# Fitting a helical minibinder to the loops of a DUF523 protein

How can a pair of helices grip a surface made of loops? This site, on a DUF523 domain-containing protein from Clostridia, mixes tyrosine and proline rings with charged side chains and exposed backbone. A binder must cover the nonpolar patches while giving the polar groups partners to replace the water it displaces.

Target sequence: MKRILMVSHCVLNSFCENPPARDDYRADILKVVTEKNLSIFQLPCPELCYQGLDRNSIYPCSDEAAAYERYCESLMEPIIKNIDEYEKNGIEISGIIGIETSPSCSVMEKGAIMMKVLFDHLKKKGIKISMQTDMPIRKGENLFIEELKKI

Starting binder, 66 residues: SLVDEVLGGDDSREARRKRRQVREATQYFNEQINAEDDLGEEDRRKRKKRLRRVRKEAVRDILGLN

All structures and binding changes here are computed predictions, not measurements. Each step alters the running best, initially the starting binder, whose second and third helices face the target.

## Step 1: Glutamine in place of Arg47, lysine of Arg50, leucine of Arg53, isoleucine of Glu57

On the binder's third helix, Arg47 and Arg50 form salt bridges with target Glu109 and Glu100, respectively. Arg53 grazes target Arg138, and Glu57 has no steady partner. These substitutions do essentially nothing to predicted binding. Both bridges disappear, but Ile57 packs against target Ile137 and Arg138, perhaps compensating.

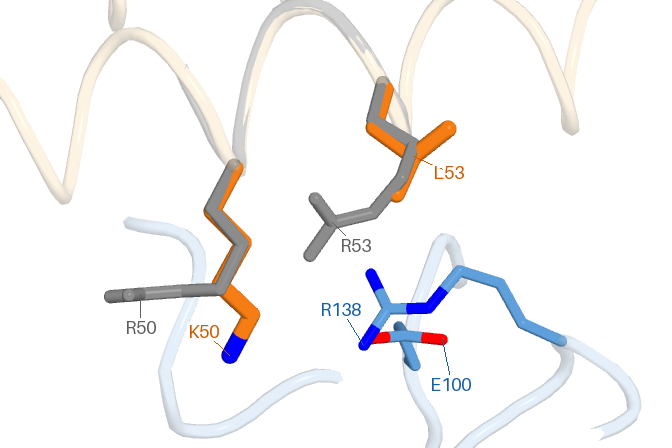
Lys50 and Leu53 near target Glu100 and Arg138, with the old binder overlaid on the new pose; old side chains are gray, new ones orange and target residues blue. The close-ups each come from a single predicted structure, whose polar contacts are dashed; the text counts only contacts that most of the models share.

## Step 2: Arginine in place of Glu24, leucine of Ala25, glycine of Lys46 and Ala58

On the second helix, Glu24 rests against target Cys61 and Ser62, and Ala25 against target Tyr59. On the third, Ala58 brushes that tyrosine and Lys46 has no steady contact. The binder ends up binding far worse in the prediction, with no reliable pose. Leucine may crowd the ring, and flexible glycines may loosen the helix.

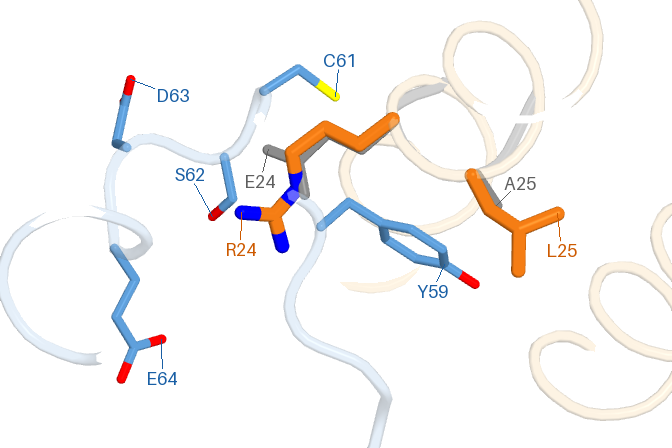
Arg24 and Leu25, overlaid on the earlier pose near target Tyr59, Cys61 and Ser62.

## Step 3: Arginine in place of Lys46

Lys46 makes no lasting contact with the target. With this substitution, binding would probably be untouched. Arginine keeps the charge and likewise finds no partner.

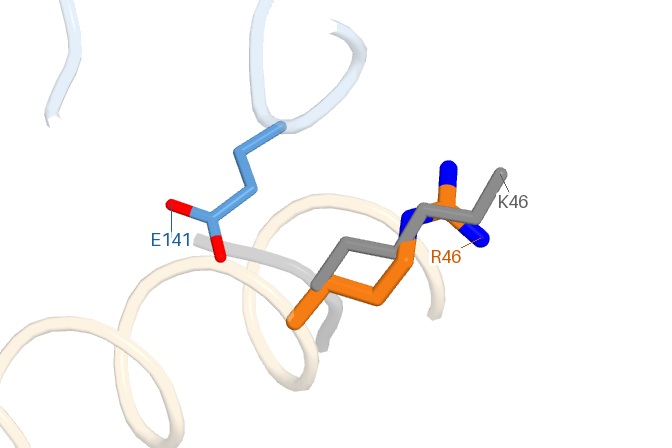
Arg46 in place of lysine, with target Glu141.

## Step 4: Alanine in place of Val22, asparagine of Gln32, lysine of Arg47, proline of Ala58

Gln32 and Arg47 both meet target Glu109, Ala58 grazes target Tyr59, and Val22 has no steady target contact. Set against the running best, this variant is a far weaker predicted binder and cannot be placed confidently. Proline is a plausible cause, since it lacks the backbone hydrogen that a helix needs for bonding.

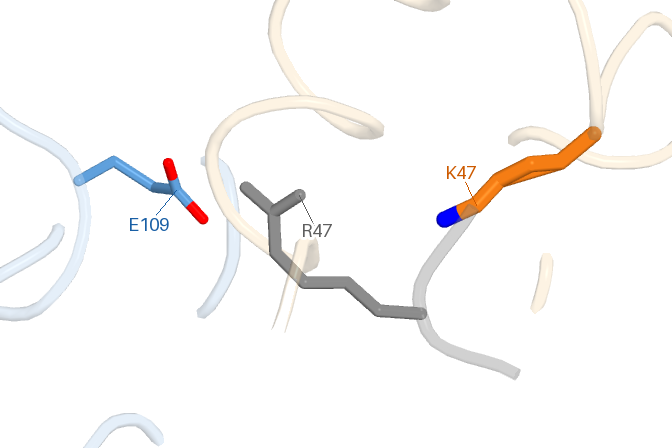
Lys47, overlaid on the earlier pose near target Glu109.

## Step 5: Arginine in place of Glu24, phenylalanine of Gln32, glycine of Lys46, tyrosine of Leu51

Glu24 and Gln32 hold their contacts along the second helix, Leu51 lightly touches target Thr101, and Lys46 is free. The predicted effect is a large loss of binding, again without a trustworthy pose. Arg24 and Gly46 recur from step 2, making both suspect, though the new rings could also be too bulky.

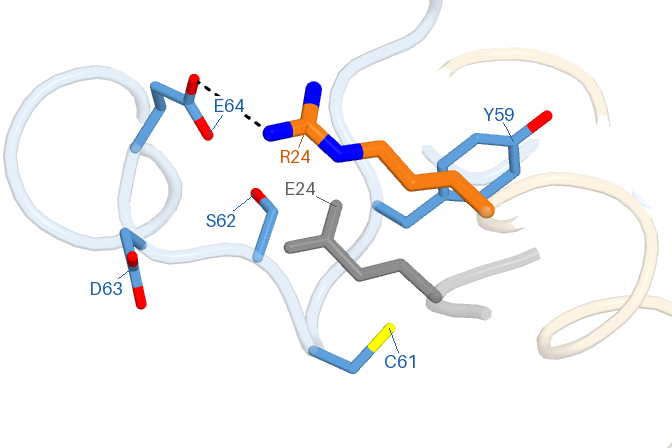
Arg24 in place of glutamate, with target Tyr59, Cys61 and Ser62.

## Step 6: Glutamate in place of Gln32

The neutral side chain of Gln32 lies against target Glu109. As for glutamate, the binder is predicted to bind worse. The packing survives, and binder Tyr28 gains a hydrogen bond to Glu109, but two negative charges now sit close together. Because the shape hardly changes, repulsion is the likely reason.

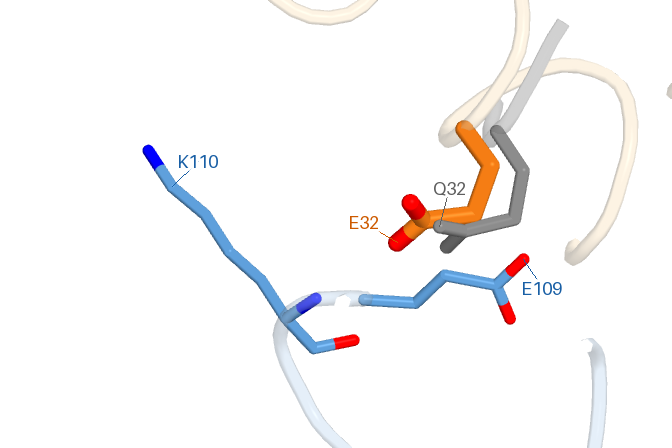
Glu32 in place of glutamine, with target Glu109 and Lys110.

## Step 7: Leucine in place of Val54

Val54, on the third helix, packs against target Thr101 and Ile137. With leucine there, binding would probably be improved. Leu54 contacts target Glu100 and Ile137, while binder Glu24 gains target Tyr59. The longer nonpolar side chain may fill the gap better, and leucine also suits helices more than valine does. This becomes the running best.

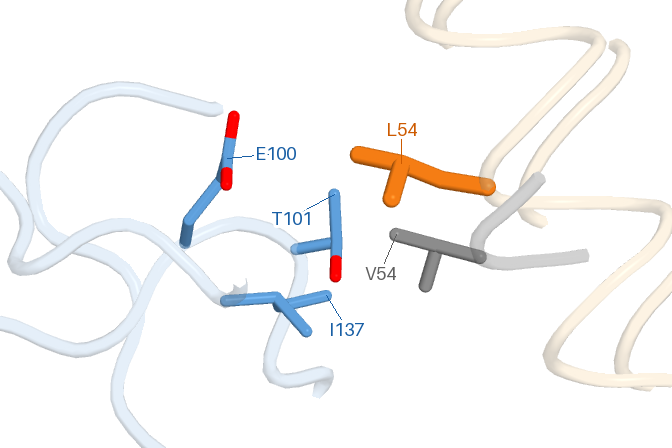
Leu54 in place of valine, with target Glu100, Thr101 and Ile137.

## Step 8: Tyrosine in place of Gln27, isoleucine of Tyr28, arginine of Leu54, serine of Asp61

Tyr28 nestles among target Tyr59, Pro60 and Pro103 and hydrogen-bonds to the backbone of target Ser102. Gln27 touches target Cys61, Leu54 has its new contacts, and Asp61 touches target Pro19. The variant is a much weaker binder in the model, with no dependable pose. Isoleucine offers neither tyrosine's flat face nor its hydroxyl, and arginine brings charge beside target Ile137; either could be costly.

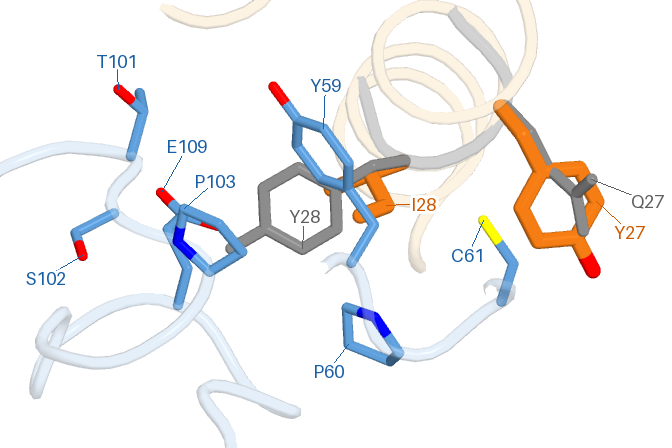
Ile28 and Tyr27, overlaid on the earlier pose near target Tyr59, Pro60, Cys61 and Pro103.

## Step 9: Glutamate in place of Asp4, leucine of Phe29, asparagine of Gln32, lysine of Arg47

Asp4, on the first helix, has no target partner. Phe29 rests on target Thr101, while Gln32 and Arg47 meet target Glu109. Together the substitutions improve predicted binding, and all are carried forward.

The pose shifts. Leu29 keeps the Thr101 contact, and Lys47 gives up the salt bridge. Asn32 hydrogen-bonds to the backbone of target Lys110, as does binder Tyr28, while binder Gln21 bonds to that of target Ser57. These backbone bonds may explain the gain, though no substitution is isolated. Asn32 and Lys47 also appeared in step 4, which points suspicion there toward Pro58 or Ala22.

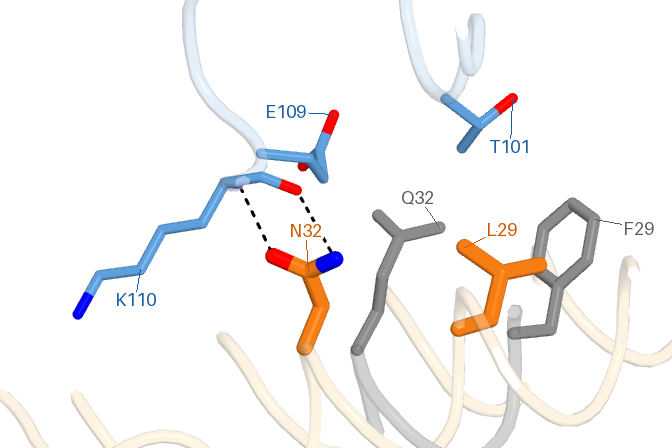
Asn32 and Leu29, with target Thr101, Glu109 and Lys110.

## Step 10: Arginine in place of Gln21, aspartate of Glu24, methionine of Leu54, glutamate of Asp61

Gln21 touches target Asn56 and Ser57, Glu24 spans target Tyr59, Cys61 and Ser62, and Leu54 meets target Glu100 and Thr101. Asp61 now forms a salt bridge with target Arg138. The binder ends up with far worse predicted binding. Arg21 bonds to Asn56, but binder Arg17 loses its hold there and the Ser57 bond vanishes. The Arg138 bridge goes too, and binder Arg53 sits near that like charge. These losses probably add up.

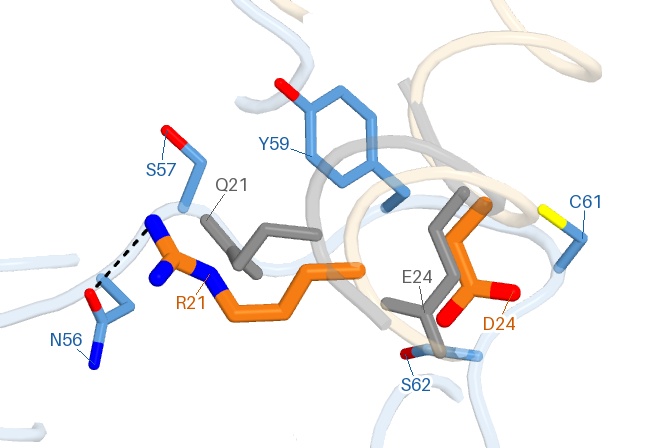
Asp24 and Arg21, with target Asn56, Ser57, Tyr59, Cys61 and Ser62.

## Step 11: Arginine in place of Gln21, proline of Ala25, isoleucine of Ala35, leucine of Glu57

Gln21 and Ala25 face the target loop bearing Asn56 and Tyr59. Ala35, in a binder loop, grazes target Lys110, and Glu57 pairs with target Arg138. With these substitutions, binding would probably be badly compromised. Ile35 and Leu57 pack against those same partners, but the salt bridge is gone and both Arg21 and binder Arg17 lose Asn56. Proline may distort the helix that presents them.

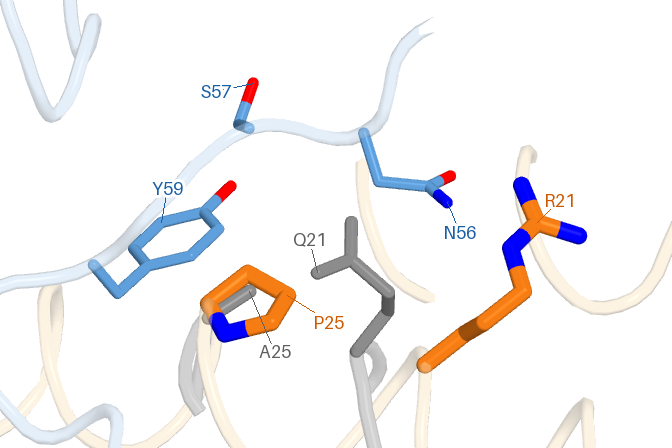
Arg21 and Pro25, with target Asn56, Ser57 and Tyr59.

## Step 12: Glutamine in place of Glu24

Glu24 lies across target Tyr59, Cys61 and Ser62. Set against the running best, the variant is an equivalent predicted binder and is not kept. Glutamine makes the same contacts, suggesting that the negative charge is dispensable.

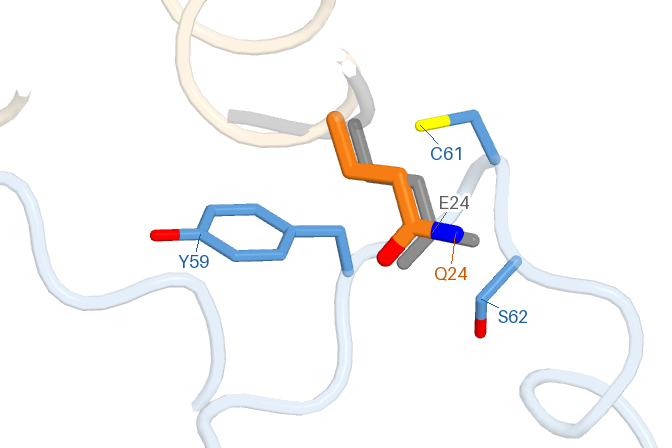
Gln24 in place of glutamate, with target Tyr59, Cys61 and Ser62.

## Step 13: Tyrosine in place of Arg17, asparagine of Gln21, valine of Ala25, tyrosine of Arg50

Arg17 and Gln21 hydrogen-bond to target Asn56 and Ser57, respectively. Ala25 meets target Tyr59, and Arg50 bridges target Glu100 and Glu109. The substitutions sharply reduce predicted binding. Tyr17 only packs, Asn21 hardly reaches Asn56, and Tyr50 replaces the bridges with a hydrogen bond to Glu100. Weaker polar anchoring on both helices seems to outweigh a new bridge between binder Arg20 and target Glu64.

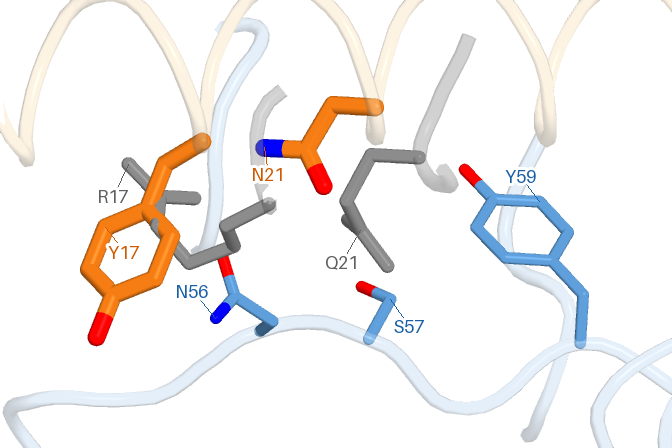
Asn21 and Tyr17, with target Asn56, Ser57 and Tyr59.

## Step 14: Serine in place of Gly9, glutamine of Glu24, phenylalanine of Leu29, threonine of Ala58

Gly9, in a loop, and Ala58 have no steady target contacts. Glu24 spans its three partners, and Leu29 rests on target Thr101. The binder ends up binding better in the model, making this the running best.

Gln24 and the restored Phe29 keep those contacts, while Thr58 brushes target Tyr59 and Thr101. Binder Tyr28 trades its bond to target Lys110 for one to target Glu109, which binder Arg50 releases. Gln24 alone made no difference, and the contacts do not clearly explain the gain.

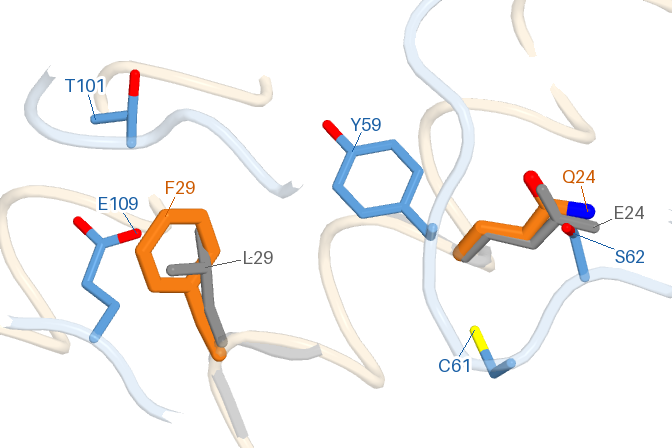
Gln24 and Phe29, with target Tyr59, Cys61, Ser62, Thr101 and Glu109.

## Step 15: Phenylalanine in place of Ala25, aspartate of Glu36, glutamate of Asp61, valine of Ile62

Ala25 touches target Tyr59, Glu36 makes a backbone hydrogen bond with target Lys110, Asp61 meets target Pro19, and Ile62 has no target partner. If these substitutions were made, binding would probably suffer greatly; no convincing pose emerges. Three are conservative, so the likeliest cause is a large ring where only a methyl group sat.

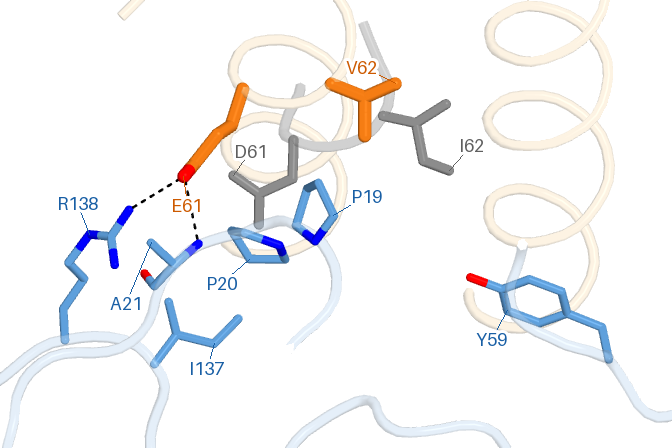
Glu61 and Val62, with target Pro19, Pro20, Tyr59, Ile137 and Arg138.

## Step 16: Asparagine in place of Asp61

Asp61, late in the third helix, rests against target Pro19. The variant is predicted to bind about as well as the running best and is not kept. Asn61 moves to neighboring target Pro20, so this edge apparently needs no charge.

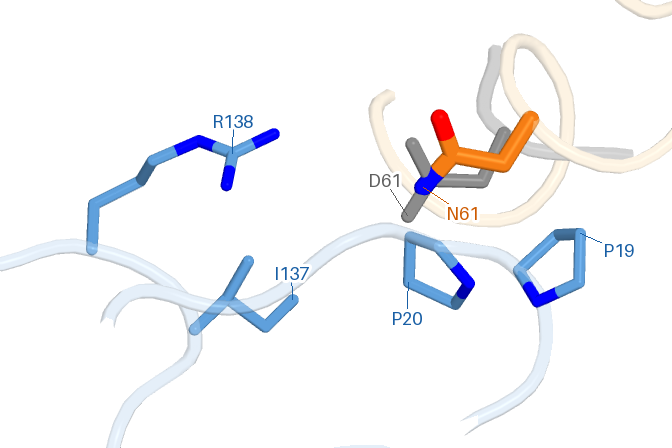
Asn61 in place of aspartate, with target Pro19, Pro20, Ile137 and Arg138.

## Step 17: Serine in place of Arg17 and Tyr28, arginine of Phe29, tyrosine of Asp61

Arg17 bonds to target Asn56, and Tyr28 links the target's ring cluster to its Ser102 and Glu109. Phe29 covers target Thr101, and Asp61 touches target Pro19. Predicted binding drops steeply, leaving no credible pose. Removing both central aromatic rings probably hollows out the interface, though the other substitutions may contribute.

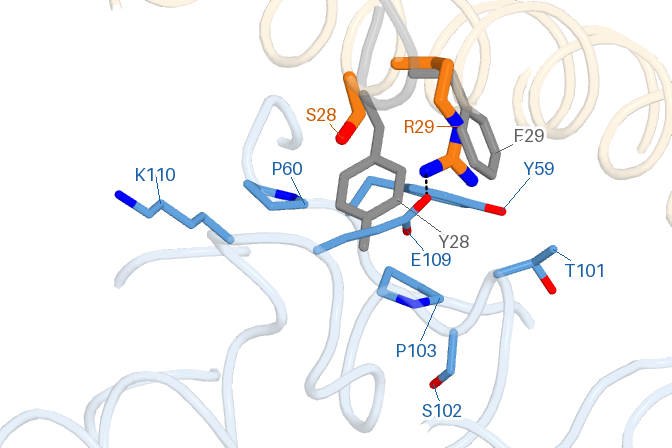
Ser28 and Arg29, overlaid on the earlier pose near target Tyr59, Pro60, Thr101, Pro103 and Glu109.

## What the predictions favor

The overall best comes from step 14, with a confidently modelled interface and far better predicted binding than the start. It carries Glu4, Ser9, Gln24, Asn32, Lys47, Leu54 and Thr58.

Final binder: SLVEEVLGSDDSREARRKRRQVRQATQYFNENINAEDDLGEEDRRKKKKRLRRLRKETVRDILGLN

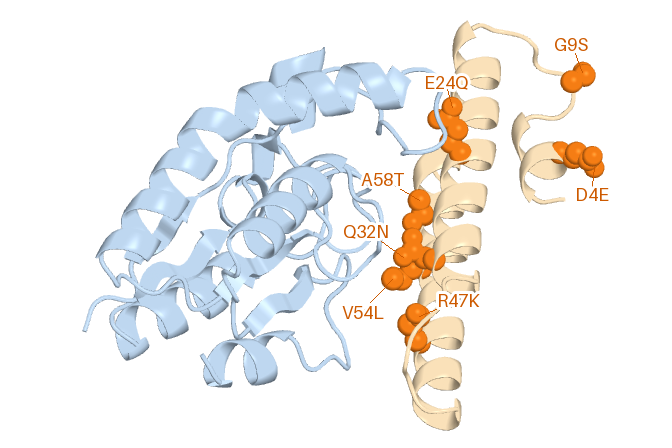
The final complex, with the target pale blue, the binder pale orange and side chains that differ from the start as orange spheres.

The predictions favor a second helix centered on Tyr28, whose ring meets the target's tyrosine and prolines while it also makes hydrogen bonds. Beside it belong a small Ala25 and a nonpolar phenylalanine or leucine at 29. Polar side chains flank this core: long Arg17 and Gln21 for target Asn56 and Ser57, glutamine or glutamate at 24, and neutral Asn32 for the backbone of target Lys110. The third helix supplies Leu54 and Arg50 near target Glu100, while positions 46 and 61 tolerate conservative changes.

The clearest thing to avoid is negative charge at binder position 32, beside target Glu109. Bulk at 25, loss of Tyr28, replacement of Gln21, and new prolines or glycines in the helices also accompany large predicted losses, although each is tested only alongside other substitutions.